Designing a nanobody against a Sphingomonas RelE/ParE toxin

The target surface considered here joins a strand near the N terminus to neighboring helices, and it mixes basic side chains with nonpolar ones. It belongs to a RelE/ParE family toxin of a type II toxin-antitoxin system from an unclassified Sphingomonas.

Target sequence: MRKLRLSAVASADLRDIRQHSKTIFGAKVALDYMNGFRSVFGLLRERPLAGTVEEGLGQEVRKFSYRSHAVYYRFEDDVIDVIRILHHAQNARAQIGARQ

Starting nanobody (VHH): QVQLQESGGGLVQAGGSLRLSCAASGHTSSINIMGWFRQAPGKEREFVGAIALFFGSTSYADSVKDRFTISRDNAKNTVYLEMNNLKPEDTAVYYCAASEPYFDDDGNPEDYDYWGQGTQVTVSS

All structures and binding outcomes below were predicted by a model, and none was measured. Each mutant was built on, and compared with, the best design so far, called the template. The first template was the starting nanobody, which had no reliable placement on the toxin. Residues are numbered sequentially along each chain, without an antibody scheme.

1. F54L+S57L left predicted binding about the same. These mutations put leucines into the binder's CDR2 in place of an aromatic ring and a small hydroxyl. The binding mode remained uncertain, so there were no contacts to compare, and the template was kept.

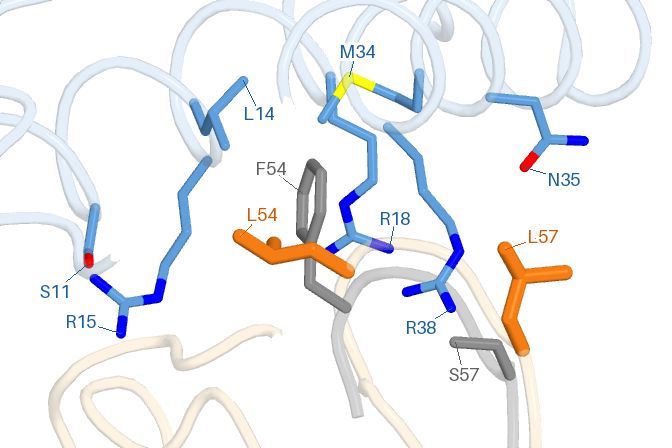
F54L+S57L near target Leu14, Arg18, Met34 and Arg38, with old side chains in gray, new ones in orange and target residues in blue. Only one of the repeated predictions is pictured each time, with dashes for its possible hydrogen bonds; the text goes by what most predictions agree on, which may be fewer bonds.

2. D104W was predicted to impair binding. A small acid in CDR3 became a bulky indole. Neither design could be placed with confidence, so contacts could not explain the decline, and the mutation was dropped.

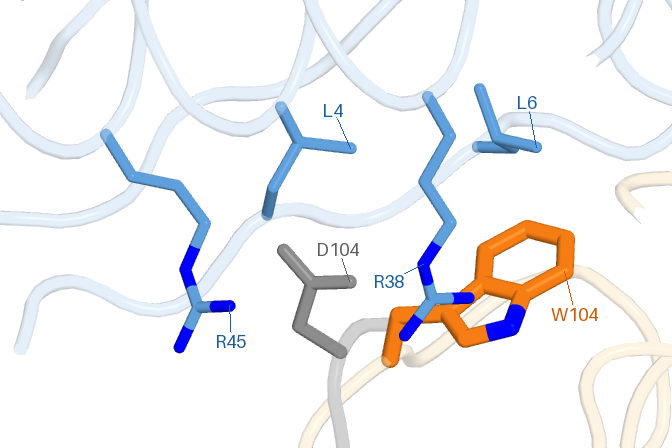
D104W with target Leu4, Leu6, Arg38 and Arg45.

3. S57D+P101R outperformed the template in silico and replaced it. A defined binding mode now emerged. In CDR2, binder Asp57 formed a salt bridge with target Arg38, which a neutral serine could not do. In CDR3, binder Arg101 hydrogen-bonded to the backbone of target Leu6 and rested against target Ala8, despite the nearby positive charge of target Arg5. Removing proline may also have let the loop fit along the target strand, but this mutant could not divide the credit between its mutations.

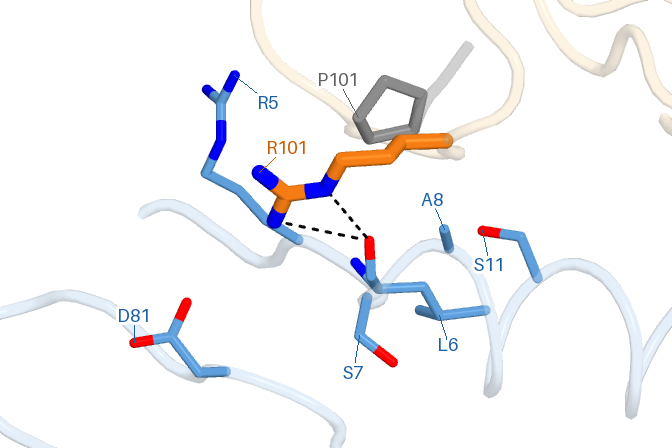
P101R beside target Arg5, Leu6, Ser7 and Ala8.

4. S30N+D111T made predicted binding much weaker. In the template, binder Ser30 in CDR1 only grazed target Arg15, whereas binder Asp111 in CDR3 formed a salt bridge with target Arg5. The mutant lacked a dependable placement and was discarded. Loss of the charge pair seemed the likelier cause, although neither mutation was tested alone.

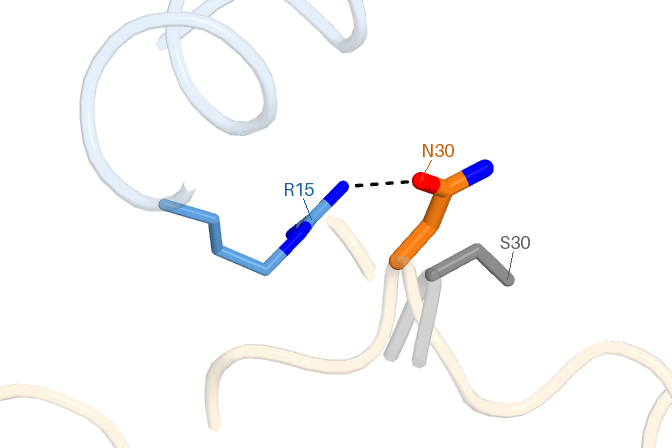
S30N next to target Arg15.

5. For F55L+R101S, the predicted effect was strongly negative. Binder Phe55 had lain against target Leu14, Arg38 and Phe41, with a backbone hydrogen bond to that arginine. Leucine offers less surface to this helical patch, and serine probably could not match the reach of binder Arg101 toward target Leu6 and Ala8. Either loss might explain why the complex became uncertain, and the template stayed.

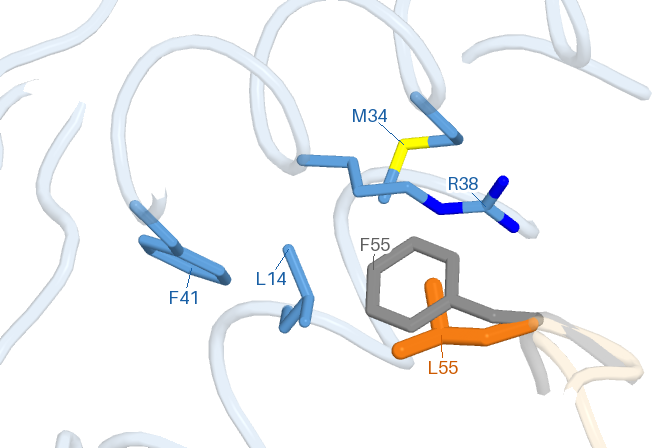
F55L, overlaid on the template's pose, with target Leu14, Met34, Arg38 and Phe41.

6. I31F+R101G was far inferior by the score and was rejected. Binder Ile31 in CDR1 had made no consistent contact with the toxin. Glycine removed the side chain of binder Arg101 from beside target Leu6 and Ala8 and probably loosened CDR3. No clear binding mode survived, though the larger ring at position 31 could also have contributed.

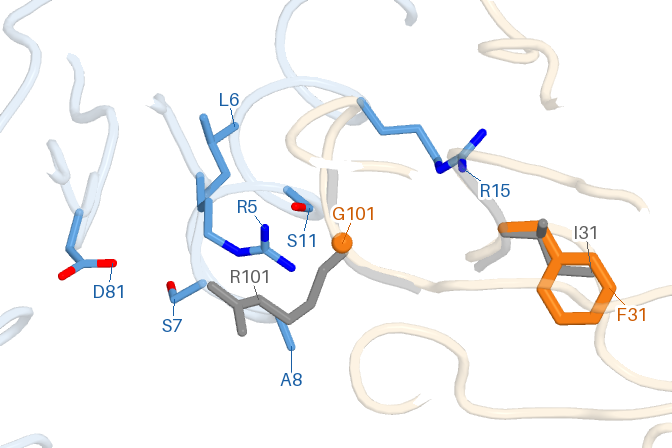
I31F+R101G, superimposed on the template's pose, with target Arg5, Leu6, Ala8 and Arg15.

7. R101K was predicted to impair binding severely. Lysine preserved the positive charge, yet the nanobody could no longer be positioned reliably. This single mutation suggested that charge alone was insufficient: the longer reach and flat, hydrogen-bonding guanidinium of arginine probably suited the site by target Leu6 and Ala8. The binder kept Arg101.

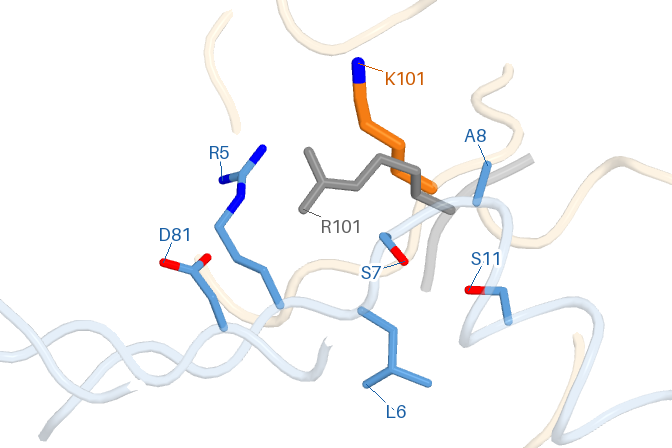
R101K with target Arg5, Leu6, Ser7 and Ala8.

8. F54L+F55I underperformed in silico by a wide margin. Binder Phe54 had covered target Leu14 and Arg18, while binder Phe55 extended the cover to target Arg38 and Phe41. With both rings replaced by aliphatic groups, the placement became doubtful, and the pair was dropped. Together with mutant 5, this hinted that position 55 favored a ring, although it was never mutated alone.

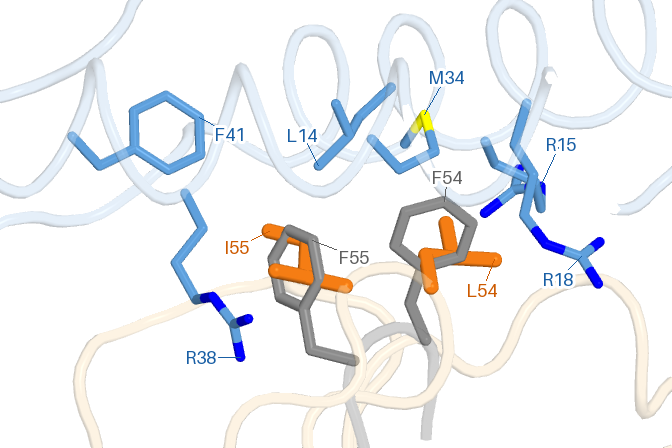
F54L+F55I among target Leu14, Arg18, Met34, Arg38 and Phe41.

9. With D57G, predicted binding was weaker. The salt bridge from binder Asp57 to target Arg38 disappeared, and glycine made no lasting contact in its place. This isolated change supported the value of an acid facing that arginine, although added backbone flexibility might also have mattered. Aspartate was retained.

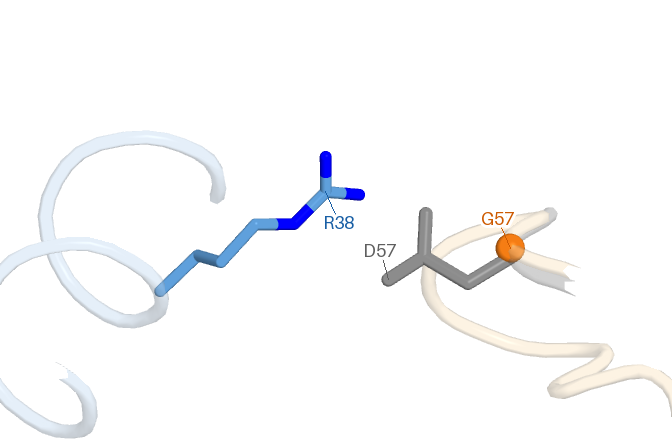
D57G with target Arg38.

10. S29A+F54L was predicted to improve binding and became the template. Binder Ser29 had made a backbone hydrogen bond to target Arg15, which alanine merely brushed. Binder Leu54 kept the contacts with target Leu14 and Arg18 and added one with target Arg15. A branched side chain may have fitted better among the leucine and the arginines' nonpolar stems. However, F54L had also appeared in mutants 1 and 8 without a gain, so it could not be credited alone.

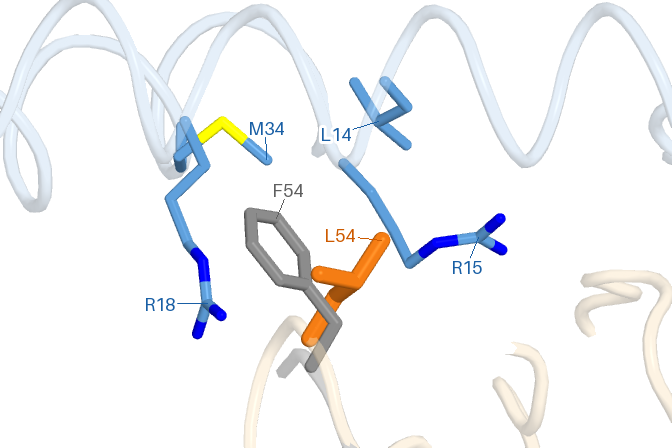
F54L amid target Leu14, Arg15, Arg18 and Met34.

11. D104W, tried on this newer template, had a large negative predicted effect. Binder Asp104 had paired backbone to backbone with target Leu4, made a further hydrogen bond to that residue's backbone, and formed a salt bridge with target Arg45. Tryptophan kept the backbone pairing and packing and reached target Phe41, but gave up the other polar links. Elsewhere, binder Tyr102 lost its packing against target Phe41 and gained some against Ser11 of the toxin, binder Leu54 left target Arg15, and binder Phe55 lost its backbone hydrogen bond to target Arg38. Extra nonpolar surface apparently could not repay these losses, and the template stood.

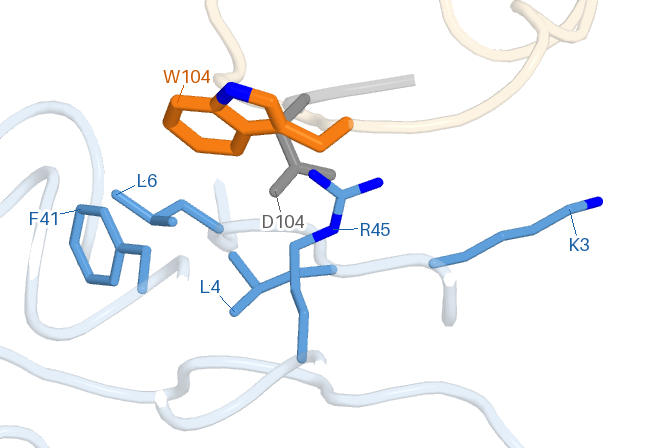
D104W alongside target Lys3, Leu4, Phe41 and Arg45.

12. D104N+G107D gave far weaker predicted binding and was set aside. Asparagine has nearly the shape of binder Asp104 but cannot form its salt bridge with target Arg45. Binder Gly107 had only skimmed target Arg5, though replacing a glycine can strain a loop. With no trustworthy arrangement for the mutant, both explanations stayed open.

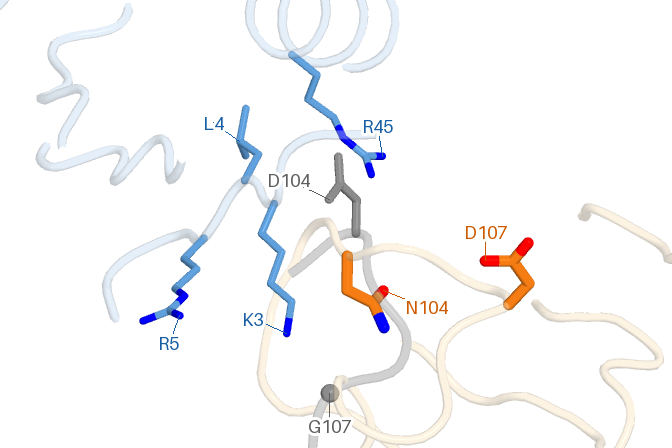
D104N+G107D with target Lys3, Leu4, Arg5 and Arg45.

13. N32H was superior by the score and was carried forward. In CDR1, binder Asn32 had leaned on target Arg15. Histidine instead hydrogen-bonded to the backbone of target Ser11 and lay against that serine and target Leu14. Its ring offers both a polar nitrogen and a flat face, which plausibly suited this stretch of helix. CDR2 also adjusted: binder Leu54 exchanged target Arg15 for target Met34, and binder Phe55 lost contact with target Leu14.

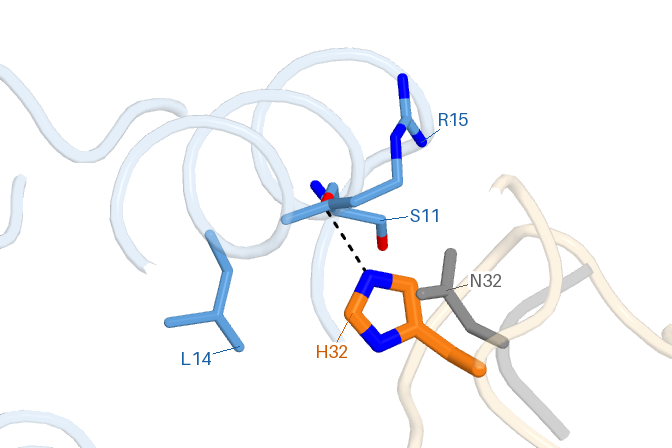
N32H beside target Ser11, Leu14 and Arg15.

14. L53F+D104W greatly underperformed the new template in silico and was dropped. Binder Leu53 had no persistent target contact, while tryptophan again removed the acid facing target Arg45. The binding mode became unclear. The result agreed with the earlier losses from D104W alone and left the effect of L53F unknown.

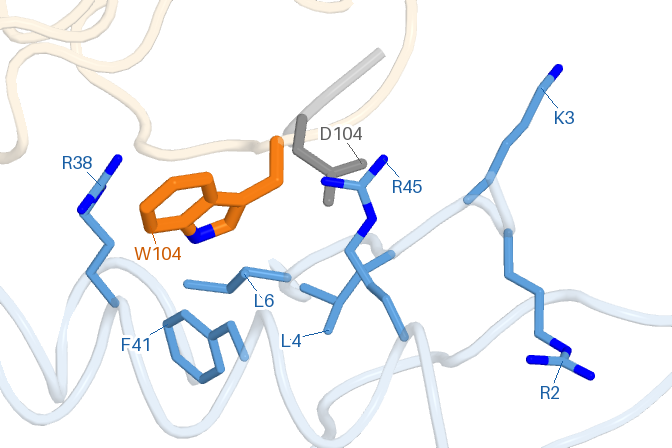
D104W near target Lys3, Leu4, Leu6, Phe41 and Arg45.

15. A52S+D104W was likewise predicted to impair binding sharply. Binder Ala52 had not steadily engaged the toxin, and adding a hydroxyl there did not offset the replacement of binder Asp104, the partner of target Leu4 and Arg45. The mutant could not be placed with confidence, and the template remained.

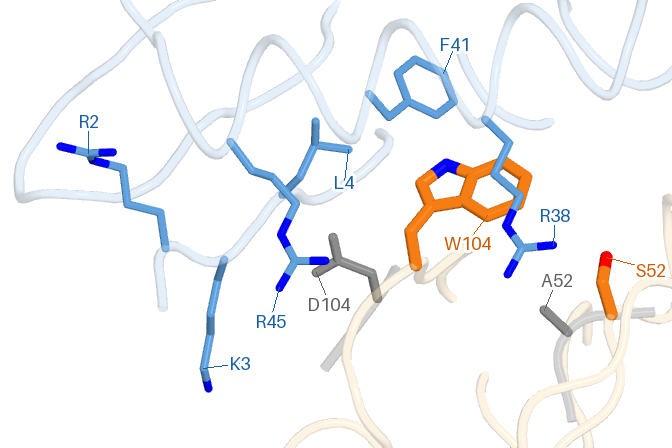
A52S+D104W with target Leu4, Arg38, Phe41 and Arg45.

16. S30L+D105H was inferior by the score and was not adopted. Binder Leu30 gained a backbone hydrogen bond to target Arg15, which serine had scarcely reached. Binder Asp105 had rested on target Lys3 and formed a salt bridge with target Arg5, whereas histidine kept only a glancing contact with the lysine. Binder Asp111 also lost its bridge to target Arg5, and binder Arg101, no longer close to that arginine, lost its hydrogen bond to target Leu6. The acid at position 105 may therefore have helped organize CDR3, although it was not tested separately.

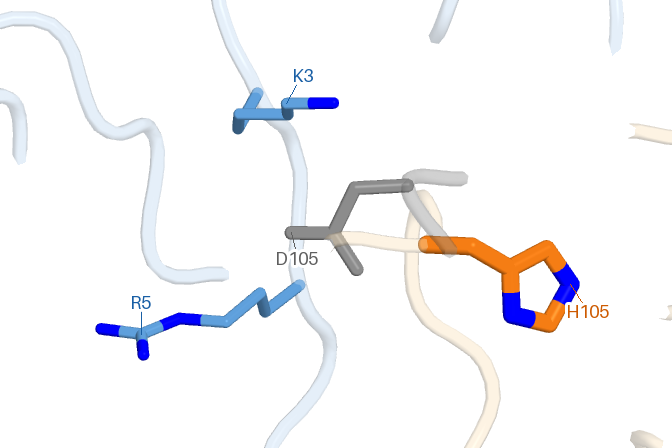
D105H next to target Lys3 and Arg5.

The best design overall was mutant 13, carrying S29A+N32H+F54L+S57D+P101R. Its predicted binding was much stronger than that of the starting nanobody, and its interface was modelled with moderate confidence.

Final sequence: QVQLQESGGGLVQAGGSLRLSCAASGHTASIHIMGWFRQAPGKEREFVGAIALLFGDTSYADSVKDRFTISRDNAKNTVYLEMNNLKPEDTAVYYCAASERYFDDDGNPEDYDYWGQGTQVTVSS

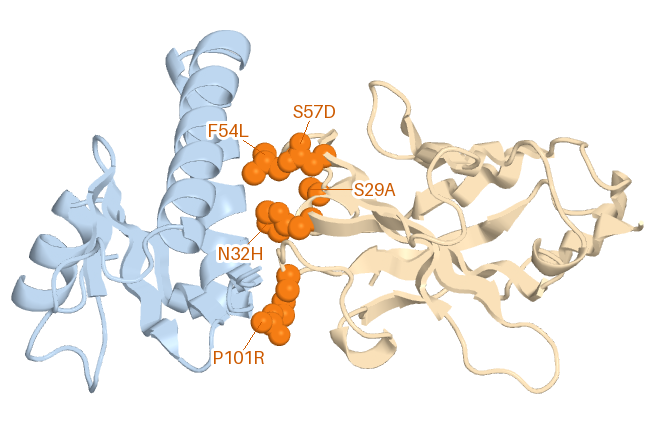
The final complex, with the target in pale blue, the binder in pale orange and the side chains that differ from the start as orange spheres.

Along the target strand, the predictions favored a CDR3 that paired backbone to backbone, binder Tyr102 with target Leu6 and binder Asp104 with target Leu4, while binder Phe103 lay against target Arg5. They favored arginine at binder position 101, where even lysine did not substitute. The toxin's arginines were met by acids: binder Asp57 faced target Arg38, binder Asp104 faced target Arg45, and binder Asp105 and Asp111 shared target Arg5.

On the helices, the predictions favored a hydrogen-bonding ring, binder His32, against target Ser11 and Leu14, and nonpolar cover from binder Leu54 and Phe55 over target Leu14, Met34 and Phe41. They disfavored tryptophan at binder position 104 and glycine at 57. On the less direct evidence of paired mutations, they also disfavored giving up the binder's ring at 55 or its acids at 105 and 111.